Fitting a nanobody to a PilZ domain protein

A surface that mixes nonpolar groups with charges of both signs poses a chemical problem: a binder must cover the oily parts while compensating the polar ones for the water they lose. Here that surface spans strands and loops of a PilZ domain protein from Planococcus, and the binder is a nanobody. All structures and binding effects below are computed, and none has been tested by experiment.

Target sequence: MFYNRQEHYRYAFGHPQELLIRSNEPSGTSLHYGLLLDVSPRGGKFFLEKELEKIKEEIDVEFTLNHEKLHLKAILLWKESTTEGWMYGMEFHKDPVKEMLINNELKAYLEFE

Starting nanobody: QVQLVESGGGSVQAGGSLRLSCAASGYTSSIHEMAWFRQAPGKGDERVAVIYRSIGIANYADSVKGRFTISQDNAKNTVYLQMNSLKPEDTALYYCASRDTGGYTNGYTNWGQGTQVTVSS

The two are predicted to dock like this:
Amino acid sequence: MFYNRQEHYRYAFGHPQELLIRSNEPSGTSLHYGLLLDVSPRGGKFFLEKELEKIKEEIDVEFTLNHEKLHLKAILLWKESTTEGWMYGMEFHKDPVKEMLINNELKAYLEFE
Amino acid sequence: QVQLVESGGGSVQAGGSLRLSCAASGYTSSIHEMAWFRQAPGKGDERVAVIYRSIGIANYADSVKGRFTISQDNAKNTVYLQMNSLKPEDTALYYCASRDTGGYTNGYTNWGQGTQVTVSS
């Protein structure tokens, strides 16, 4: 698989950010705390100790960038087992306002580099 | 500002083992993740293993799960790839890459020159 060097802003955290995940299951809503490793206006990568039962399902995610608390719907694109849990890739539901907010907050991080 | 140097490649019989090393030098405190890639003749690049430095978590390609293990020695700024139960299909140029914290792309910013691994039947 080739890596593409033309991307939107994508910030790789030096310290993983806390991510709250809500997934809807037939038995009710599951709540999970994960670690957000990187993020862009289109999606991100996160780690969980426990395996989510299904991929390709819509989840609700919550995390903070800078001082902006974000609530987004996302689709789990892939998962991979790791040494201590599971790595997930997600794509955010298209929302131009939320995409703009994410992009603006990431630019604030980059200004301190 | 980060230089990556691989070592430990060579030739081995199928079923054998090799251990690759990737030594990082320069501005190594900025490294977010390190990965091993391989390029076999006539194929594109495959990321076979990655380790996320801050949490010590590793991921593997399906083709190497259970056979390869990535690890790190942060005191030496070195990442290792232990390759067991090698198959002829594992024959490739193996090289390491690193991604810095921050940054503007989803790509790896530093790349090594690579070390050849050849597995014979």
């Amino acid at each position: 698989m080739f890596y593409n060097r033309q991307e939107h802003y994508r910030y790789a955290f030096g310290h993983p950010q806390e991510l709250l995940i809500r997934s809807n299951e037939p038995s009710g809503t599951s709540l999970h705390y994960g670690l957000l490793l990187d993020v862009s206006p289109r999606g991100g990568k996160f780690f969980l100790e426990k395996e989510l039962e299904k991929i390709k399902e819509e989840i609700d995610v919550e995390f903070t960038l800078n001082h902006e608390k974000l609530h987004l719907k996302a689709i789990l694109l892939w998962k991979e087992s790791t040494t201590e849990g599971w790595m997930y890739g997600m794509e955010f539901h298209k929302d131009p306002v939320k995409e703009m907010l994410i992009n603006n907050e990431l630019k604030a991080y980059l200004e301190f580099e | 500002q980060v230089q990556l140097v691989e070592s430990g490649g060579g030739s081995v019989q199928a079923g054998g083992s090799l251990r690759l090393s990737c030594a990082a030098s320069g501005y190594t405190s900025s490294i977010h993740e390190m990965a091993w890639f391989r390029q076999a003749p006539g194929k594109g690049d495959e990321r076979v293993a990655v380790i996320y430095r801050s949490i010590g978590i590793a991921n593997y390609a399906d083709s190497v799960k259970g056979r390869f293990t990535i690890s790190q020695d942060n005191a030496k700024n070195t990442v290792y790839l232990q390759m067991n139960s090698l198959k002829p299909e594992d024959t490739a140029l193996y090289y390491c890459a690193s991604r810095d914290t921050g940054g503007y792309t989803n790509g790896y910013t530093n790349w090594g020159q690579g070390t050849q691994v050849t597995v014979s039947s």

Numbering runs sequentially along each chain and follows no antibody scheme. Each candidate modifies the working design, the best so far. Initially that is the starting nanobody, which has no reliable modeled position on the target.

What happens with I55R in the nanobody's CDR2 loop, plus G102P and Y108W in CDR3? The calculation disfavors them, so they are dropped. Neither version docks convincingly, leaving no contacts to explain the difference.

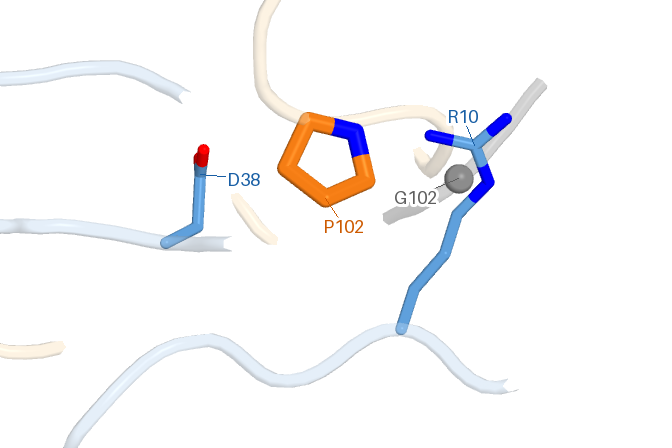
G102P near target R10 and D38, with the old binder overlaid on the new pose (old side chain gray, new orange, target residues blue). Each close-up shows one of several predicted models, with close polar atoms joined by dashes; the discussion ignores those that don't recur across predictions.

How does G103I in CDR3 fare? It is favored and enters the working design. The nanobody now takes a defined position, with I103 against target Y9, Y11 and L110. Glycine has no side chain to offer this nonpolar patch, so burying an isoleucine there probably supplies an anchor.

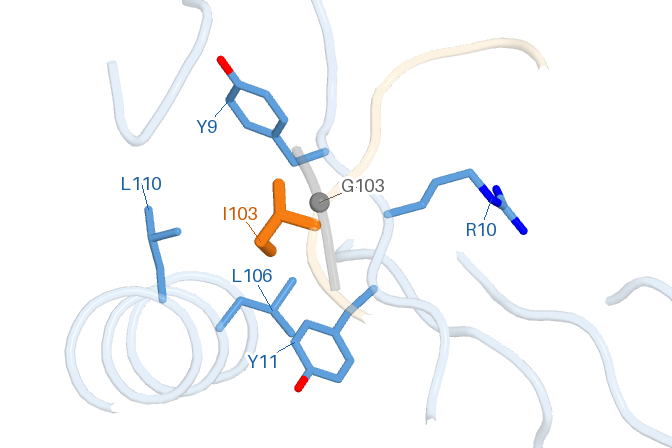
G103I among target Y9, R10, Y11, L106 and L110.

What does Y52L do in CDR2? This candidate is strongly disfavored, and Y52 stays. The tyrosine rests on target L37 and M87 and hydrogen bonds to K45, whereas the leucine version cannot be placed reliably. Leucine is nonpolar too, which suggests that the ring, its hydroxyl or both matter.

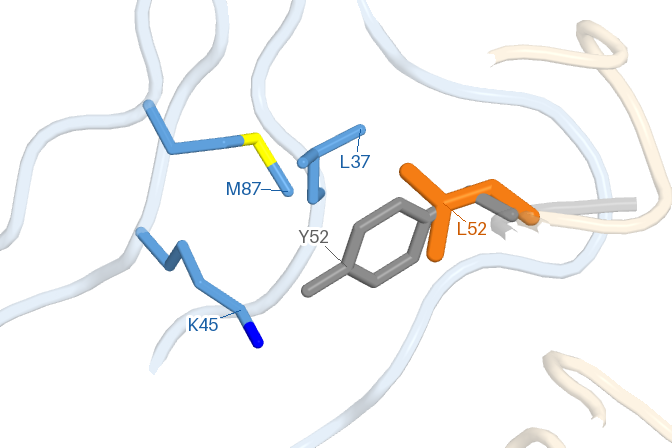
Y52L beside target L37, K45 and M87.

What comes of combining H32Y in CDR1, I57R in CDR2 and Y104G in CDR3? The calculation is indifferent, and none is kept. Y32 trades histidine's hydrogen bond to the target L37 backbone for one to D38. R57 retains isoleucine's contact with target F47 and adds salt bridges to E49 and E84. However, G104 gives up tyrosine's packing on target R10 and A12 and its bond to D38, while binder T101 leaves target F13. Gains and losses may cancel.

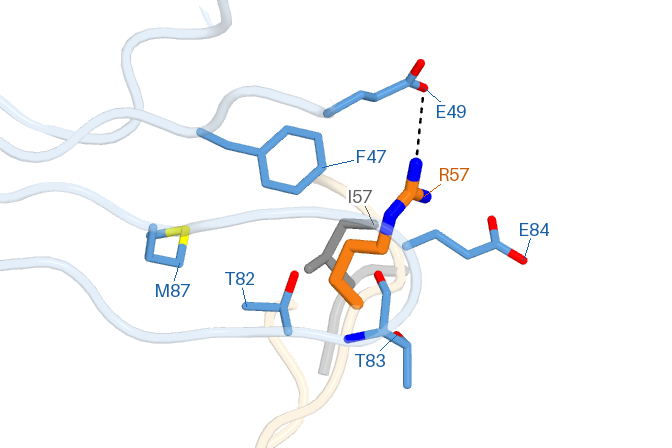
I57R with target F47, E49, T83 and E84.

How do I55L, G102P and Y104F perform together? They are heavily disfavored and discarded, with no dependable docking left. In the working design, I55 touches target P16 and L37, G102 pairs with the target A12 backbone, and Y104 hydrogen bonds to target D38. Proline lacks a backbone NH and phenylalanine a hydroxyl, so either could cost a bond, but the blame cannot be assigned.

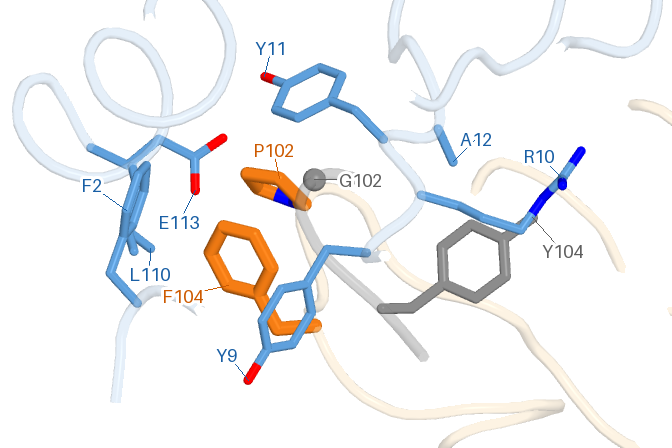
Y104F and G102P in an overlay near target Y9, R10, Y11 and A12.

What about S54G, I57V and I103T? The set is disfavored and left behind. The original residues meet the target at P16 (S54), at F47, T82 and E84 (I57), and at Y9, Y11 and L110 (I103). Every replacement is smaller, and threonine adds polarity, so reduced nonpolar burial may explain why the placement becomes uncertain.

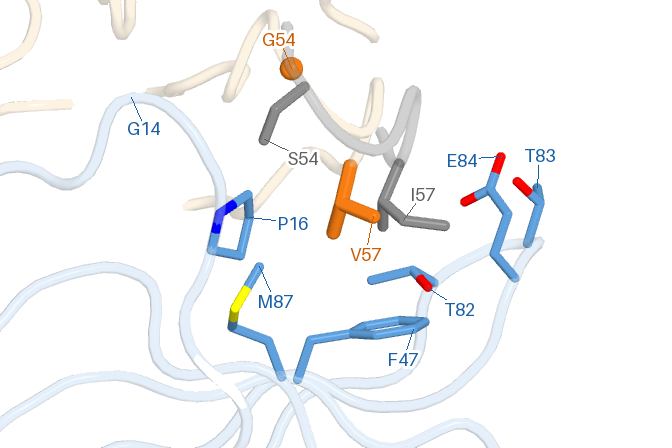
I57V and S54G near target P16, F47, T82 and E84.

Where do I57R, A58I and T101V lead? The calculation favors this candidate, and all three are carried forward. R57 lies on target F47 as isoleucine did, but also forms a salt bridge with E49 and a hydrogen bond to the T83 backbone. Arginine's long stem and charged tip seem suited to a ring bordered by acids. I58 makes backbone hydrogen bonds with target T83, which alanine only grazed, and V101 keeps threonine's contacts with target F13 and G14. Elsewhere, some hydrogen bonds give way as binder E33 and R47 form salt bridges with target K45 and E80, respectively. No single replacement can claim the gain.

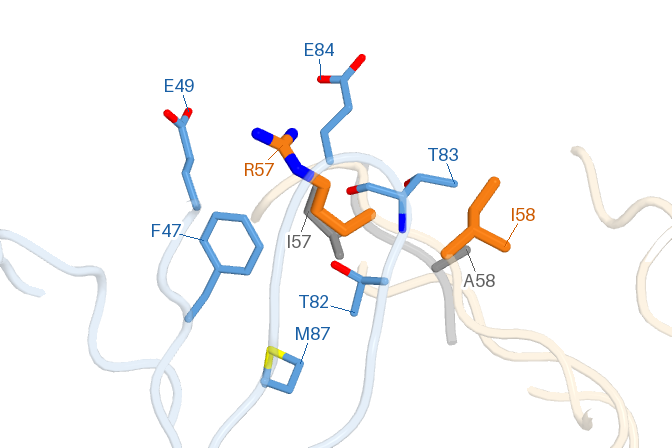
I57R and A58I beside target F47, E49, T82, T83 and E84.

What is the effect of Y104G on its own? It is favored and joins the working design. Glycine keeps the backbone hydrogen bond with target R10 but surrenders tyrosine's side-chain contacts with R10, A12 and D38. Binder R99 now forms a salt bridge with target D38, and binder N106 settles against target R10. Removing the ring may let the loop fit more closely.

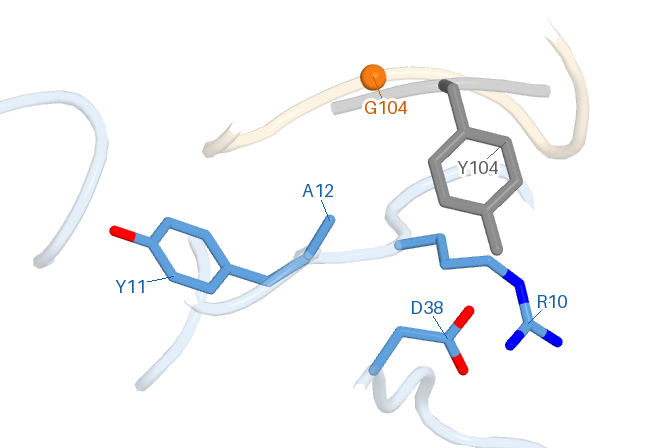
Y104G with target R10, Y11, A12 and D38.

And G104L at the same position? Leucine is disfavored, so glycine remains. The new side chain touches target Y9 and R10, but the backbone bond to R10 disappears, and binder I103 loses its hold on target Y9, Y11 and L110. The added packing apparently comes at the expense of a more valuable neighbor.

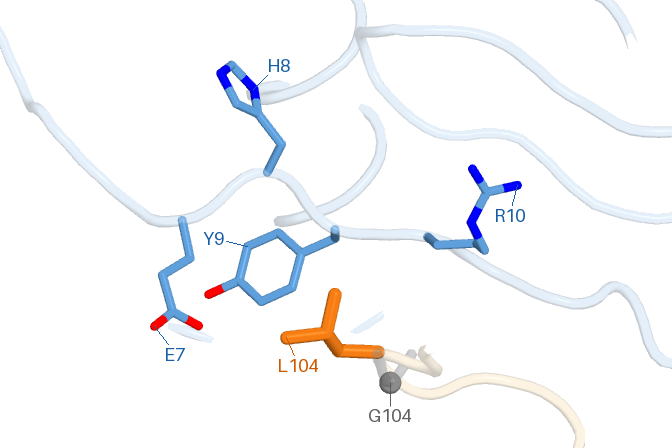
G104L near target E7, H8, Y9 and R10.

How does the calculation treat G56Y in CDR2? It shows no real preference, and G56 is retained. Either residue merely brushes target T83, so the ring seems to find little to bury.

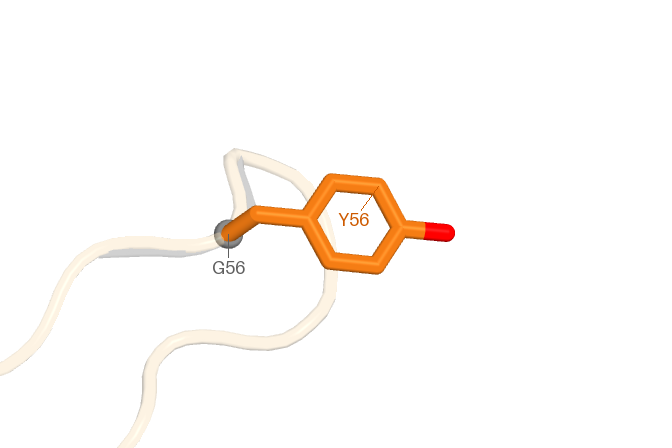
G56Y, with no target residue near enough to draw.

What follows from S54D, G56S and D100E? The result is essentially level, and the working design stands. D54 rests on target P16 as serine did, while binder positions 56 and 100 still only skim target T83 and A12. Nearby packing shifts, but the new side chains find no polar partner on the target.

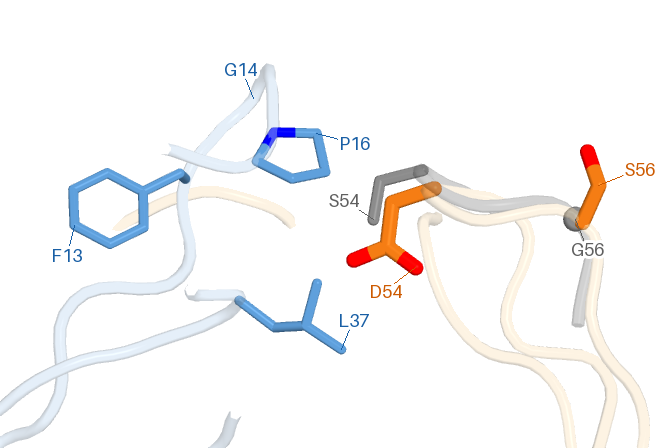
S54D and G56S near target F13, G14, P16 and L37.

What does G102R bring to CDR3? It is sharply disfavored and is not adopted. Glycine bonds backbone to backbone with target A12, whereas the arginine version has no trustworthy placement. So close an approach may leave no room for a side chain, or may require a backbone shape that glycine adopts most easily.

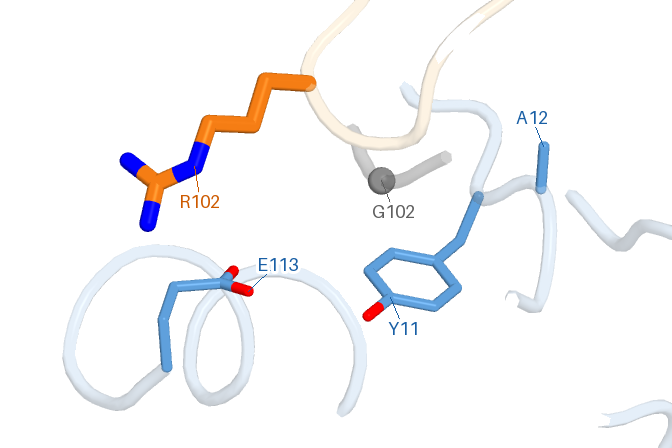
G102R in an overlay with target Y11, A12 and E113.

How does a candidate with S54G, N59Q and G102K compare? The calculation strongly disfavors it, and it is set aside. With no clear docking, the contacts of S54 with target P16, N59 with target E80 and S81, and G102 with target A12 can no longer be traced. Given G102R, the lysine is a likely cause, though the others may contribute.

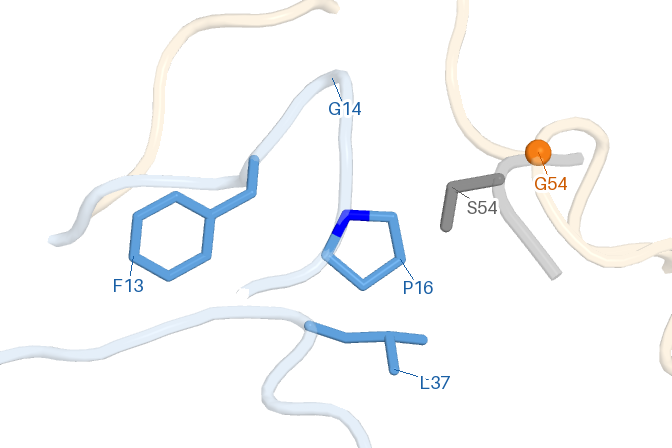
S54G in an overlay with target F13, G14, P16 and L37.

What results from D100N, G102S and I103Y? These are disfavored by a wide margin and dropped, and the nanobody's position is unresolved. D100 has little target contact to lose, so suspicion falls on disturbing G102 at target A12 or enlarging I103 against target Y9, Y11 and L110.

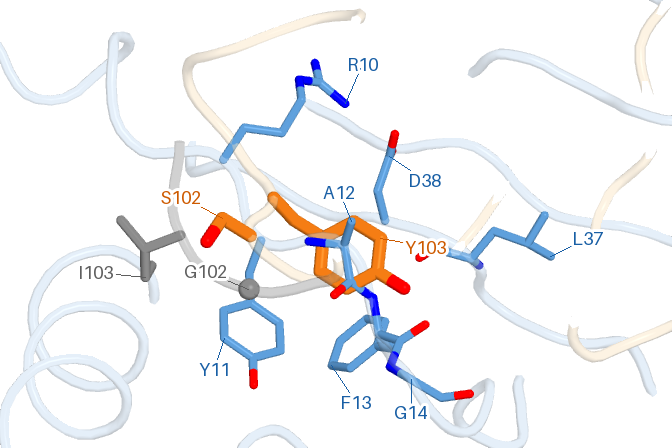
I103Y and G102S in an overlay near target R10, Y11, A12 and F13.

What if Y52L, G102I and I103L are made together? The combination is strongly disfavored, and none is retained. No credible complex emerges to replace one in which Y52 touches target L37 and M87 and bonds to E80, while G102 and I103 hold the target loop around Y11 and A12. Earlier single replacements implicate both 52 and 102, so this says little about leucine at 103.

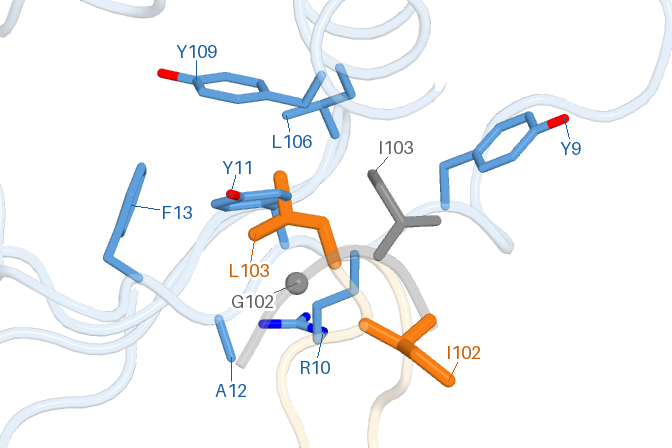
I103L and G102I in an overlay near target Y9, Y11, A12 and Y109.

How do H32Y, R99I and N106Y turn out? The calculation favors them, and all enter the working design. Y32 keeps histidine's packing on target A12 and L37, extends it to D38 and K45, and hydrogen bonds to D38. R99 had a salt bridge with target D38 but sat near the positive R10 and K45. I99 hardly reaches the target and may relieve that repulsion. Y106 keeps asparagine's contact with target R10, adding H8 and a hydrogen bond to S40. These contributions cannot be separated.

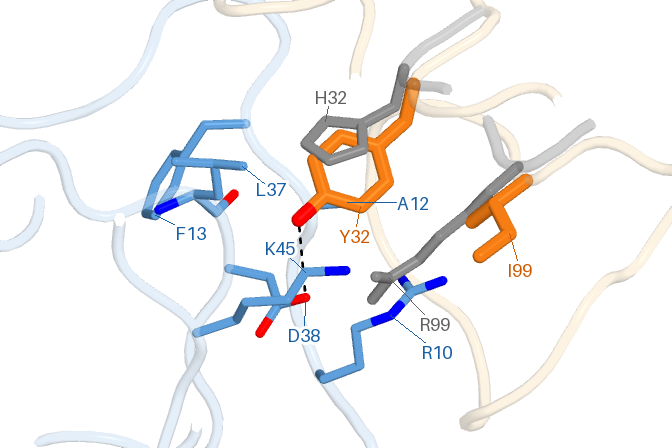
H32Y and R99I among target R10, A12, L37, D38 and K45.

What does R57Y change? It is disfavored, so arginine stays. Tyrosine still lies on target F47 and touches E84, but loses arginine's salt bridges to E49 and E84 and its bond to the T83 backbone. Positive charge appears to matter here beyond packing alone.

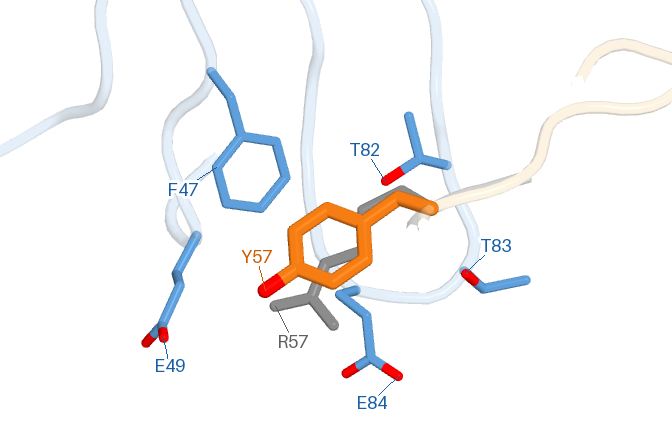
R57Y beside target F47, E49, T83 and E84.

What is the outcome of R53W in CDR2? Tryptophan is favored by the calculation and kept. Neither residue touches the target consistently, so the contacts do not explain the gain.

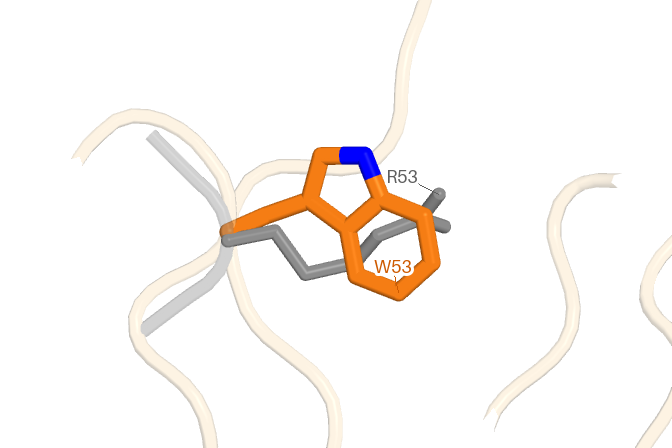
R53W, with no target residue within drawing range.

The best design overall carries H32Y, R53W, I57R, A58I, R99I, T101V, G103I, Y104G and N106Y. It is strongly favored over the start, and its interface is predicted with confidence.

Final nanobody: QVQLVESGGGSVQAGGSLRLSCAASGYTSSIYEMAWFRQAPGKGDERVAVIYWSIGRINYADSVKGRFTISQDNAKNTVYLQMNSLKPEDTALYYCASIDVGIGTYGYTNWGQGTQVTVSS

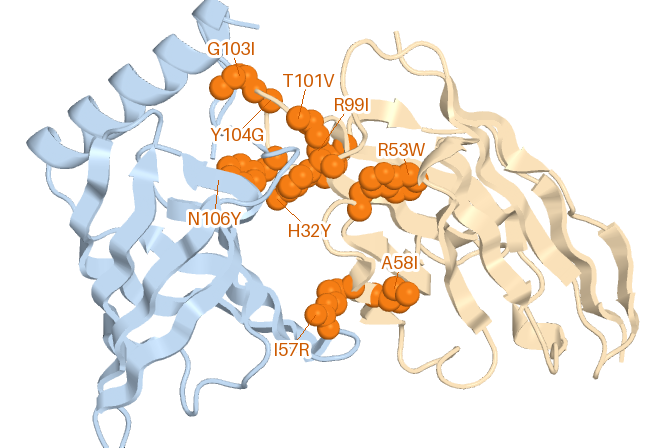
The final complex, with the target pale blue, the binder pale orange and side chains that differ from the start as orange spheres.

Against this target, the predictions favor a CDR3 that pairs its backbone with target R10 and A12 through glycines at 104 and 102, with isoleucine at 103 covering target Y11 and L110. On either side, binder V101 rests on target F13 and G14, and binder Y106 on target R10.

Across the strands, they favor tyrosine at 52 to reach target E80 and M87, and arginine at 57 to lie on target F47 and pair with E49 and E84. The favored design also has Y32 bonding to target D38, the backbone of I58 bonding to target T83, and E33 and R47 meeting opposite charges at target K45 and E80. Tryptophan is preferred at 53 for no evident reason, while the replacements tried at 56 make little difference.

The predictions argue against giving binder position 102 a side chain, putting leucine at 52 or 104, or exchanging the arginine at 57 for tyrosine. More tentatively, they discourage positive charge at 99, close to target R10 and K45.